Design review of a minibinder against a putative pterin-4-alpha-carbinolamine dehydratase

The target, a putative pterin-4-alpha-carbinolamine dehydratase from Cyanophyceae: MSELLSEASIKEKISSLTDWDKIGTSLRRTKKLENFVEAIAFVNKLVEPAEVANHHPDISISYNKVTINLTTHDAGGLTQKDFDLAKVISQIE

The starting design, a minibinder of 69 residues: MRMVEIREESPDRYVAIFEDGSRAIFERRGGNIEVAFEPAPDAPDDPDLHRRKFLRYLAQSIEVARRFQ

Predicted structure:
């Protein structure tokens, strides 16, 4: 059972993530690619990590920008699953 | 689940249609391309399932992106 992280824990974990922001009860990252094809190619690389984690982000695309939002909907906020997946996604080019 | 059709509704709007009736809609608005997911009309109201499908189906849509770009 995934458990909500305290605000103190969230602050600590965010400090070790680059390129992610806390927006309300979510982690958000926007990645710019060279063009639309590369944006879709990047999204393709997210499939396996999300499937392995059994945890799927909200995705939006505006031409060459991919916005990724992570939260644990069942918990109503951020859990360790969100930070674990965010860390994995940060390593994907 | 597989893409079964790419429909060009206009030069600025392509619709990728998947086996389950879900759609990925590619639309050019000004200088941007926006992508939206439409679940099948009779699909369950299950947001987690919609996120999973959108990710999987969007990942399959590289051919649409090539036609649009």
């Amino acid at each position: 059972m995934s458990e909500l992280l305290s605000e103190a824990s969230i602050k600590e974990k965010i400090s070790s993530l680059t390129d992610w922001d806390k927006i309300g009860t979510s982690l958000r990252r926007t990645k710019k690619l060279e063009n639309f094809v590369e944006a879709i190619a990047f999204v393709n690389k997210l499939v396996e990590p999300a499937e392995v984690a059994n945890h799927h982000p909200d995705i939006s695309i505006s031409y060459n920008k991919v916005t990724i939002n992570l939260t644990t909907h069942d918990a109503g906020g951020l859990t360790q699953k969100d930070f674990d997946l965010a860390k994995v996604i940060s390593q994907i080019e | 689940m597989r893409m079964v059709e790419i429909r060009e509704e206009s030069p600025d709007r392509y619709v990728a249609i998947f086996e389950d009736g879900s759609r990925a809609i590619f639309e050019r608005r000004g200088g941007n391309i926006e992508v939206a997911f439409e679940p099948a009309p009779d699909a369950p109201d299950d947001p987690d399932l919609h996120r999973r499908k959108f990710l999987r189906y969007l990942a399959q849509s590289i051919e649409v992106a090539r036609r649009f770009q």

The site on the target combines a largely hydrophobic helical face, including Phe36, Val37, Ile40, Val43, Leu46 and Val47, with a neighboring strand that runs from Asp58 to Ser62. The target's Glu51, His56, Asp58 and His73 form a more polar region. The binder lays its helix across this surface, while its fourth strand makes a backbone hydrogen bond from Ile33 to target Tyr63.

All structures and binding effects here, however plausible, are computed predictions and have not been measured. Each variant is compared with the parent sequence, meaning the best design up to that point.

The first variant changes Arg52 to Phe in the binder's helix and is computed to be unfavorable. The arginine rests against target His56. With phenylalanine there is no reliable model of the complex, so the new contacts are unknown. A rigid, uncharged ring may be a poor substitute for a flexible, positively charged side chain in this polar region.

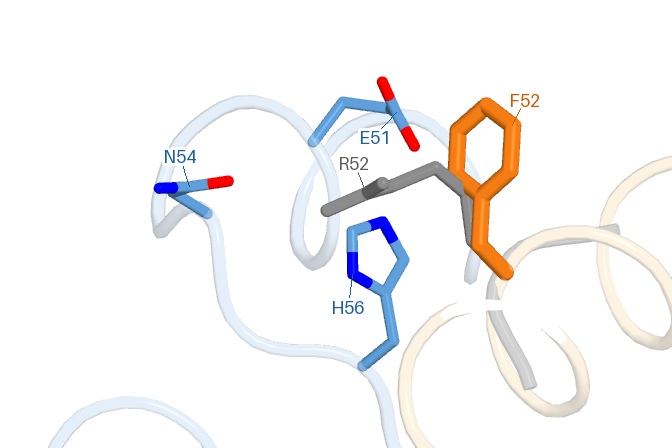
Arg52 to Phe, with the old side chain in gray, the new one in orange, and target Glu51, Asn54 and His56 in blue. Here and below, any dashes link polar atoms that lie close in one sampled model; some don't hold up in repeat predictions, and the text doesn't count them.

Gln69 to Ala, at the binder's C terminus, is computed to be neutral, and the parent sequence stays. Glutamine lies against target Asn35 and Val37 and hydrogen bonds to the backbone of Phe36 and Val37, whereas alanine only grazes Phe36. Elsewhere, binder Arg51 gains contact with target His56, and binder Asp48 no longer sits near the like charge of target Asp74. These shifts may offset the loss, or the terminal hydrogen bonds may be worth little.

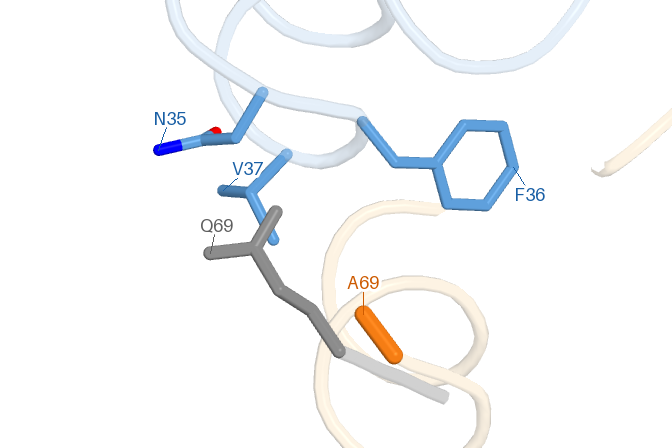
Gln69 to Ala, shown with target Asn35, Phe36 and Val37.

Changing Ala59 to Asn, midway along the helix, is computed to be strongly unfavorable. Alanine sits against target Asn44 and hydrogen bonds to it through the backbone. The variant cannot be placed on the target with confidence. Although two asparagines can hydrogen bond to each other, the likely reading is that the helices leave too little room here for the larger side chain.

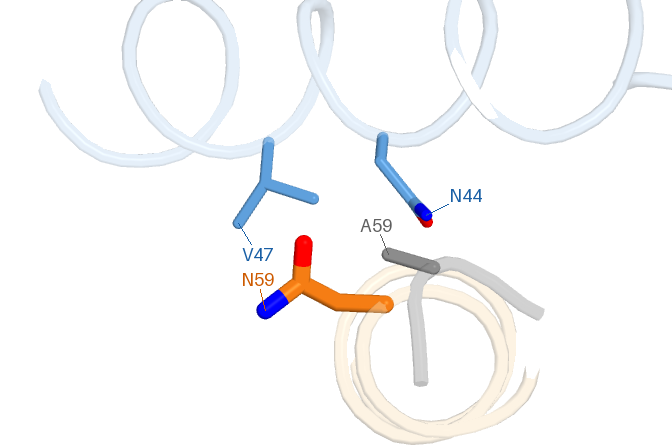
Ala59 to Asn beside target Asn44 and Val47.

A strongly unfavorable effect is computed for Leu55 to Gln. This helix leucine nestles against target Leu46 and Val47, and its replacement leaves no dependable bound arrangement. Glutamine is similar in size, which points to polarity as the problem: its amide would give up water for a surface of side chains that offer no hydrogen bonds.

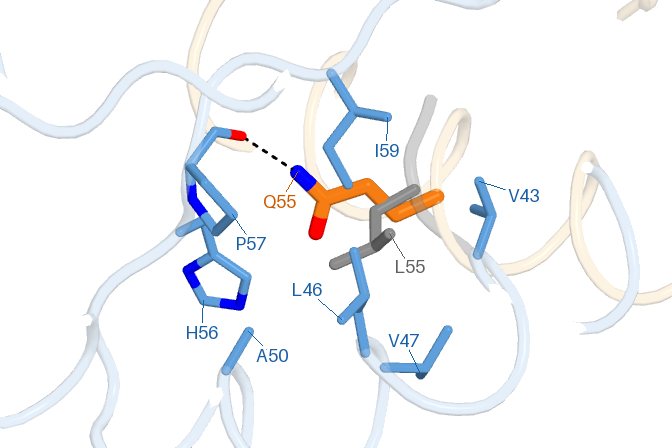
Leu55 to Gln among target residues including Val43, Leu46, Val47, Pro57 and Ile59.

Leu58 to Tyr, a turn further along the helix, is computed to be highly unfavorable. Leucine fits against target Ile40, Val43 and Ile61, where the target's helix meets its strand. The tyrosine variant's position on the target is uncertain, but a long, flat ring tipped with a hydroxyl plausibly suits neither the shape nor the chemistry of this aliphatic patch.

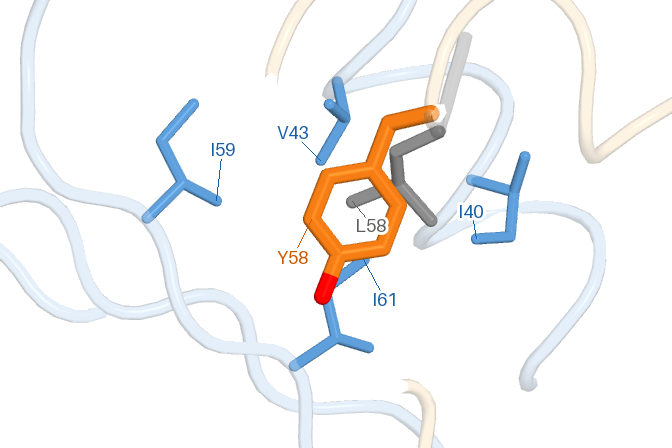
Leu58 to Tyr, with target Ile40, Val43, Ile59 and Ile61.

The edit of Arg51 to Leu is computed to be unfavorable. From the early part of the helix, arginine lies against target Asp58 and His73, forming a salt bridge with the first and a hydrogen bond with the second. Leucine's side chain can form neither bond. That loss probably explains the result, although the modelled complex is too uncertain to confirm it.

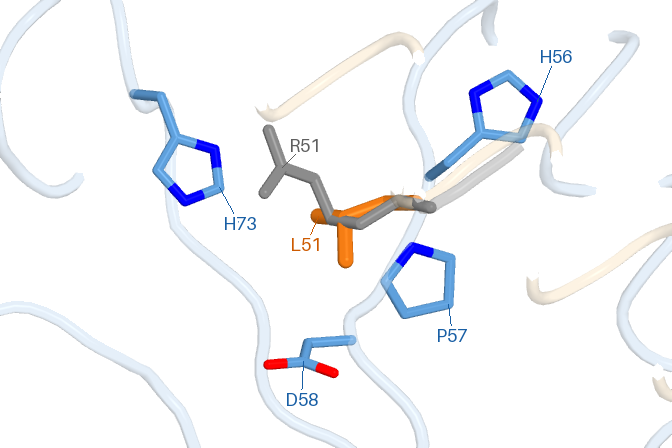
Arg51 to Leu near target His56, Pro57, Asp58 and His73.

For Ile62 to Glu, the computed effect is about neutral, and the edit is not kept. Isoleucine reaches from the helix to target Val37 and Ile40, while glutamate retains only Ile40. The position may be exposed enough for glutamate's methylene groups to touch the target while its charge stays in water.

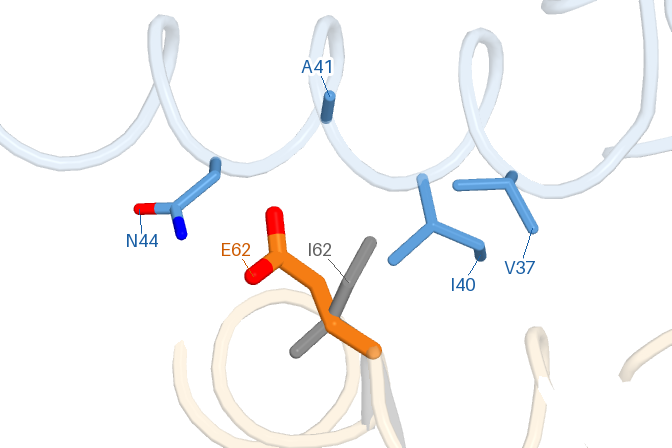
Ile62 to Glu, shown with target Val37, Ile40, Ala41 and Asn44.

Near the end of the helix, Phe68 to Tyr is computed to be unfavorable. The phenylalanine leans on target Phe36, and no trustworthy complex emerges with tyrosine. Since the only addition is a hydroxyl, the tip of the ring may lack either space or a polar partner, whether against the target or within the binder.

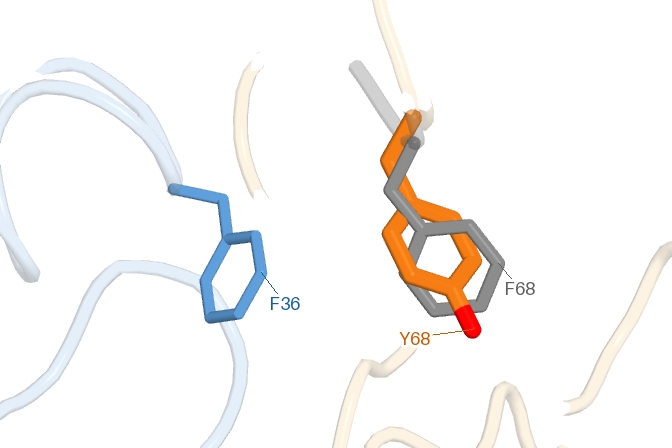
Phe68 to Tyr next to target Phe36.

Val35 to Leu, on the binder's fourth strand, is computed to be unfavorable. Valine contacts target Phe36 and Ile61, but the leucine variant has no well-defined placement. Both residues are hydrophobic, so shape is the likelier cause. Valine is compact and its beta branching suits a strand, whereas leucine reaches further and may crowd its neighbors.

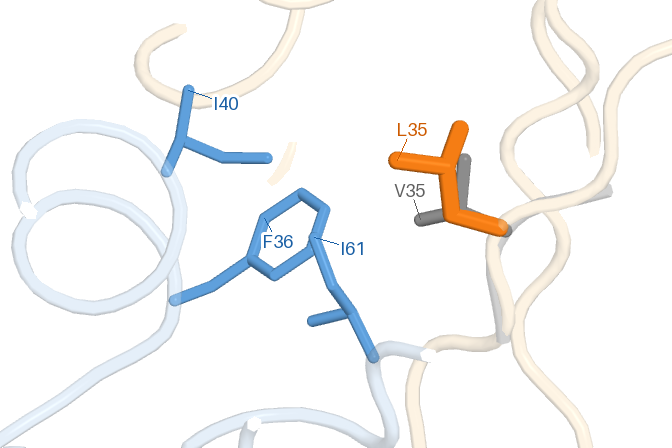
Val35 to Leu, with target Phe36, Ile40 and Ile61.

Back on the helix, Leu58 to Trp is computed to be strongly unfavorable. Leucine's fit against target Ile40, Val43 and Ile61 gives way to a complex that cannot be modelled reliably. Tryptophan is largely hydrophobic yet also fares badly, like tyrosine, which suggests that this patch has no room for a large, rigid ring.

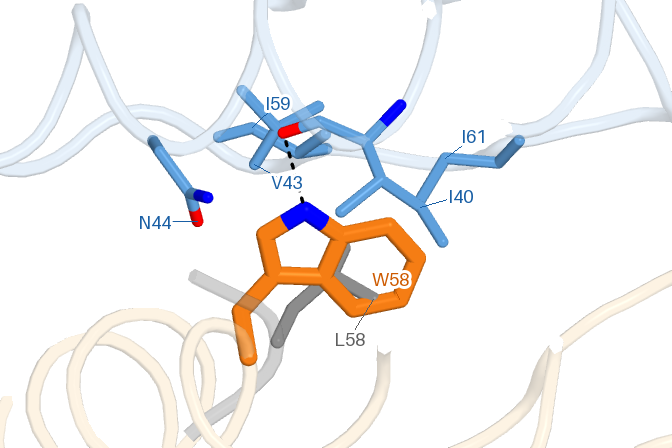
Leu58 to Trp, shown with target Ile40, Val43, Asn44, Ile59 and Ile61.

Ala59 to Gly is computed to be strongly favorable, and this variant becomes the parent sequence. Where alanine has close contact and a backbone hydrogen bond with target Asn44, glycine only brushes Val43 and Asn44. Binder Glu34 also loses its hydrogen bond and packing with target Ser62. These losses do not explain the gain. Taken with the asparagine result, it suggests that even a methyl group hinders the helix from settling here, enough to outweigh glycine's usual cost to helix stability.

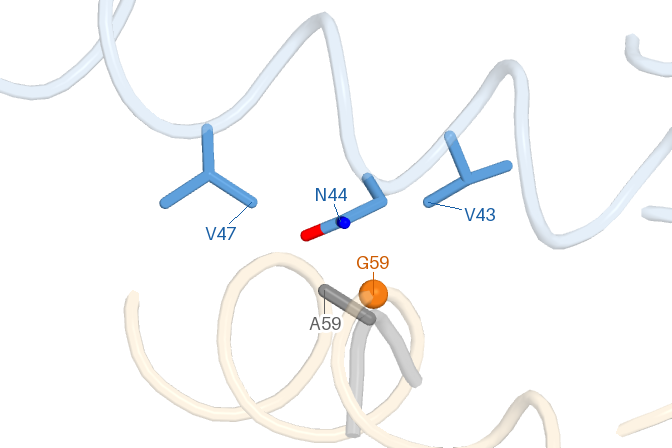
Ala59 to Gly beside target Val43, Asn44 and Val47.

With Gly59 now in place, Arg51 to Tyr is computed to be highly unfavorable. Arginine supplies the salt bridge to target Asp58 and the hydrogen bond to target His73, while tyrosine's contacts cannot be established. Its hydroxyl could in principle hydrogen bond, but like leucine it has no positive charge. Both results are consistent with a need for a charged partner opposite target Asp58.

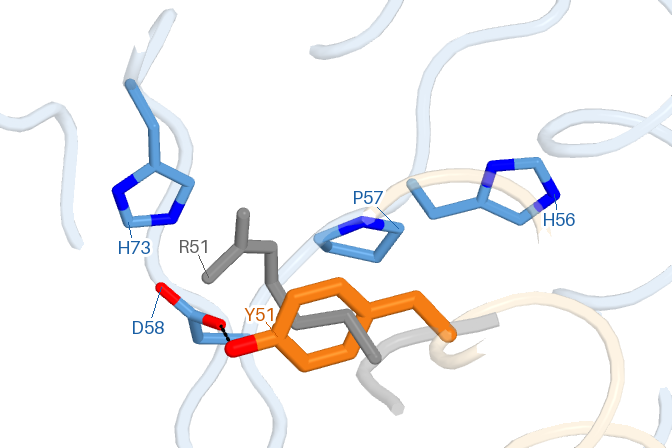
Arg51 to Tyr near target His56, Pro57, Asp58 and His73.

Changing Leu58 to His has an unfavorable computed effect. Instead of leucine's close fit with target Ile40, Val43 and Ile61, histidine makes only glancing contact with Ile40. Binder Phe26, Val35 and Arg51 gain contacts with target Ile40, Ile61 and Pro57 respectively, apparently without making up the loss. A flat, polar ring probably covers this hydrophobic patch poorly even when it is smaller than tyrosine or tryptophan.

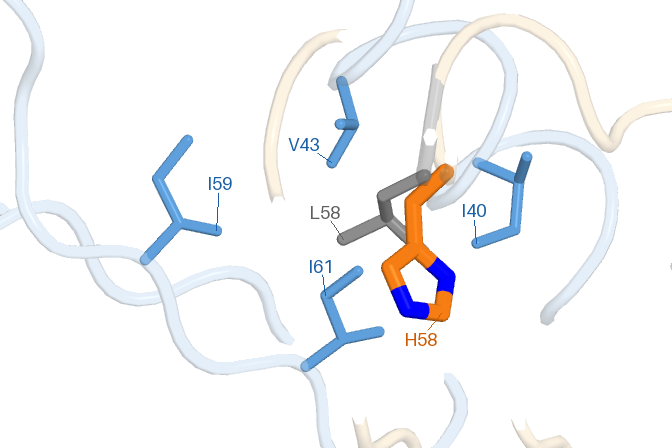
Leu58 to His, with target Ile40, Val43, Ile59 and Ile61.

On the fourth strand, Asn32 to Asp is computed to be neutral and is not carried forward. In the parent sequence, asparagine rests against target Ser62 and hydrogen bonds both to it and to the backbone of target Tyr63. Aspartate keeps only the bond to Ser62. That bond may be sufficient, or the position may contribute little either way.

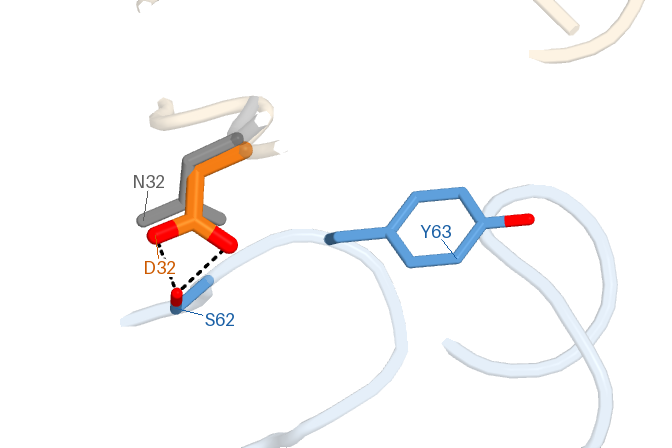
Asn32 to Asp next to target Ser62 and Tyr63.

Arg52 to His is computed to be strongly unfavorable. Histidine keeps arginine's contact with target His56, adds a hydrogen bond to it and also touches target Glu51, so the contacts do not account for the outcome. As with phenylalanine, a mostly uncharged ring replaces a positive side chain, and a longer-range attraction to acidic residues such as target Glu51 may be what is lost.

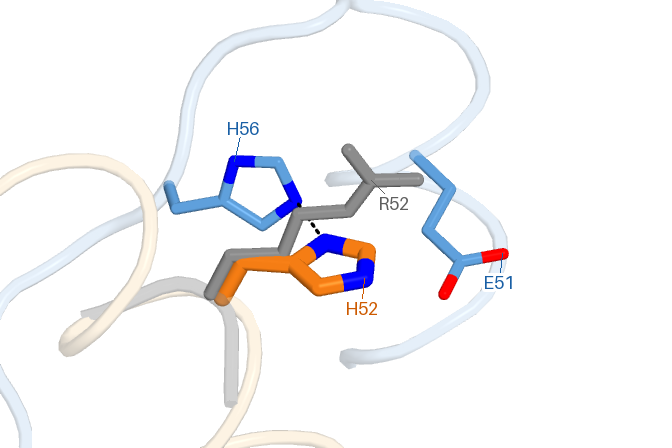
Arg52 to His, shown with target Glu51 and His56.

Ala24 to Leu, on the binder's third strand, is computed to be strongly favorable and is kept. Neither residue makes lasting contact with the target. Elsewhere, binder Gly59 gains a backbone hydrogen bond to target Asn44, and binder Gln69 comes to rest against target Phe36. The effect is presumably indirect: leucine may fill space within the binder and steady the helix in a position that suits the target.

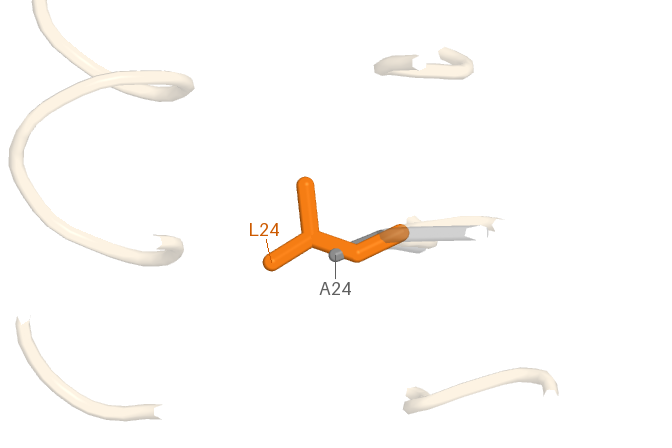
Ala24 to Leu, with no target residue close enough to be drawn.

The best design overall carries Ala24 to Leu and Ala59 to Gly, and is computed to be far more favorable than the starting design, with a confidently modelled interface.

Its sequence: MRMVEIREESPDRYVAIFEDGSRLIFERRGGNIEVAFEPAPDAPDDPDLHRRKFLRYLGQSIEVARRFQ

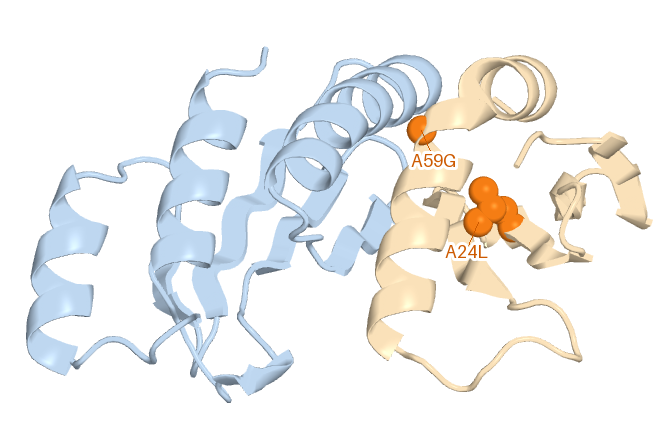
The whole final complex, with the target in pale blue, the binder in pale orange, and the edits Ala24 to Leu and Ala59 to Gly marked by orange spheres.

The predictions favor a binder whose helix presents aliphatic side chains to the target's hydrophobic face. In the final design, binder Leu55 covers target Leu46, Val47, Pro57 and Ile59, and binder Leu58 covers target Ile40, Val43 and Ile61. Beside them, position 59 does best with glycine, opposite target Asn44. The polar region favors arginine at binder positions 51 and 52, the first pairing with target Asp58 and His73 and the second lying against His56. Binder Arg56 forms a salt bridge with target Glu51, and binder Ile33 pairs its backbone with target Tyr63, though no variant tests either. Away from the interface, leucine is preferred to alanine at position 24.

The computed results argue against a polar residue at binder position 55, rings at 58, added bulk at 59 or 35, a hydroxyl on Phe68, and loss of the positive charge at 51 or 52. Binder positions 32, 62 and 69 each tolerate the one substitution tried, so they appear to offer the most freedom.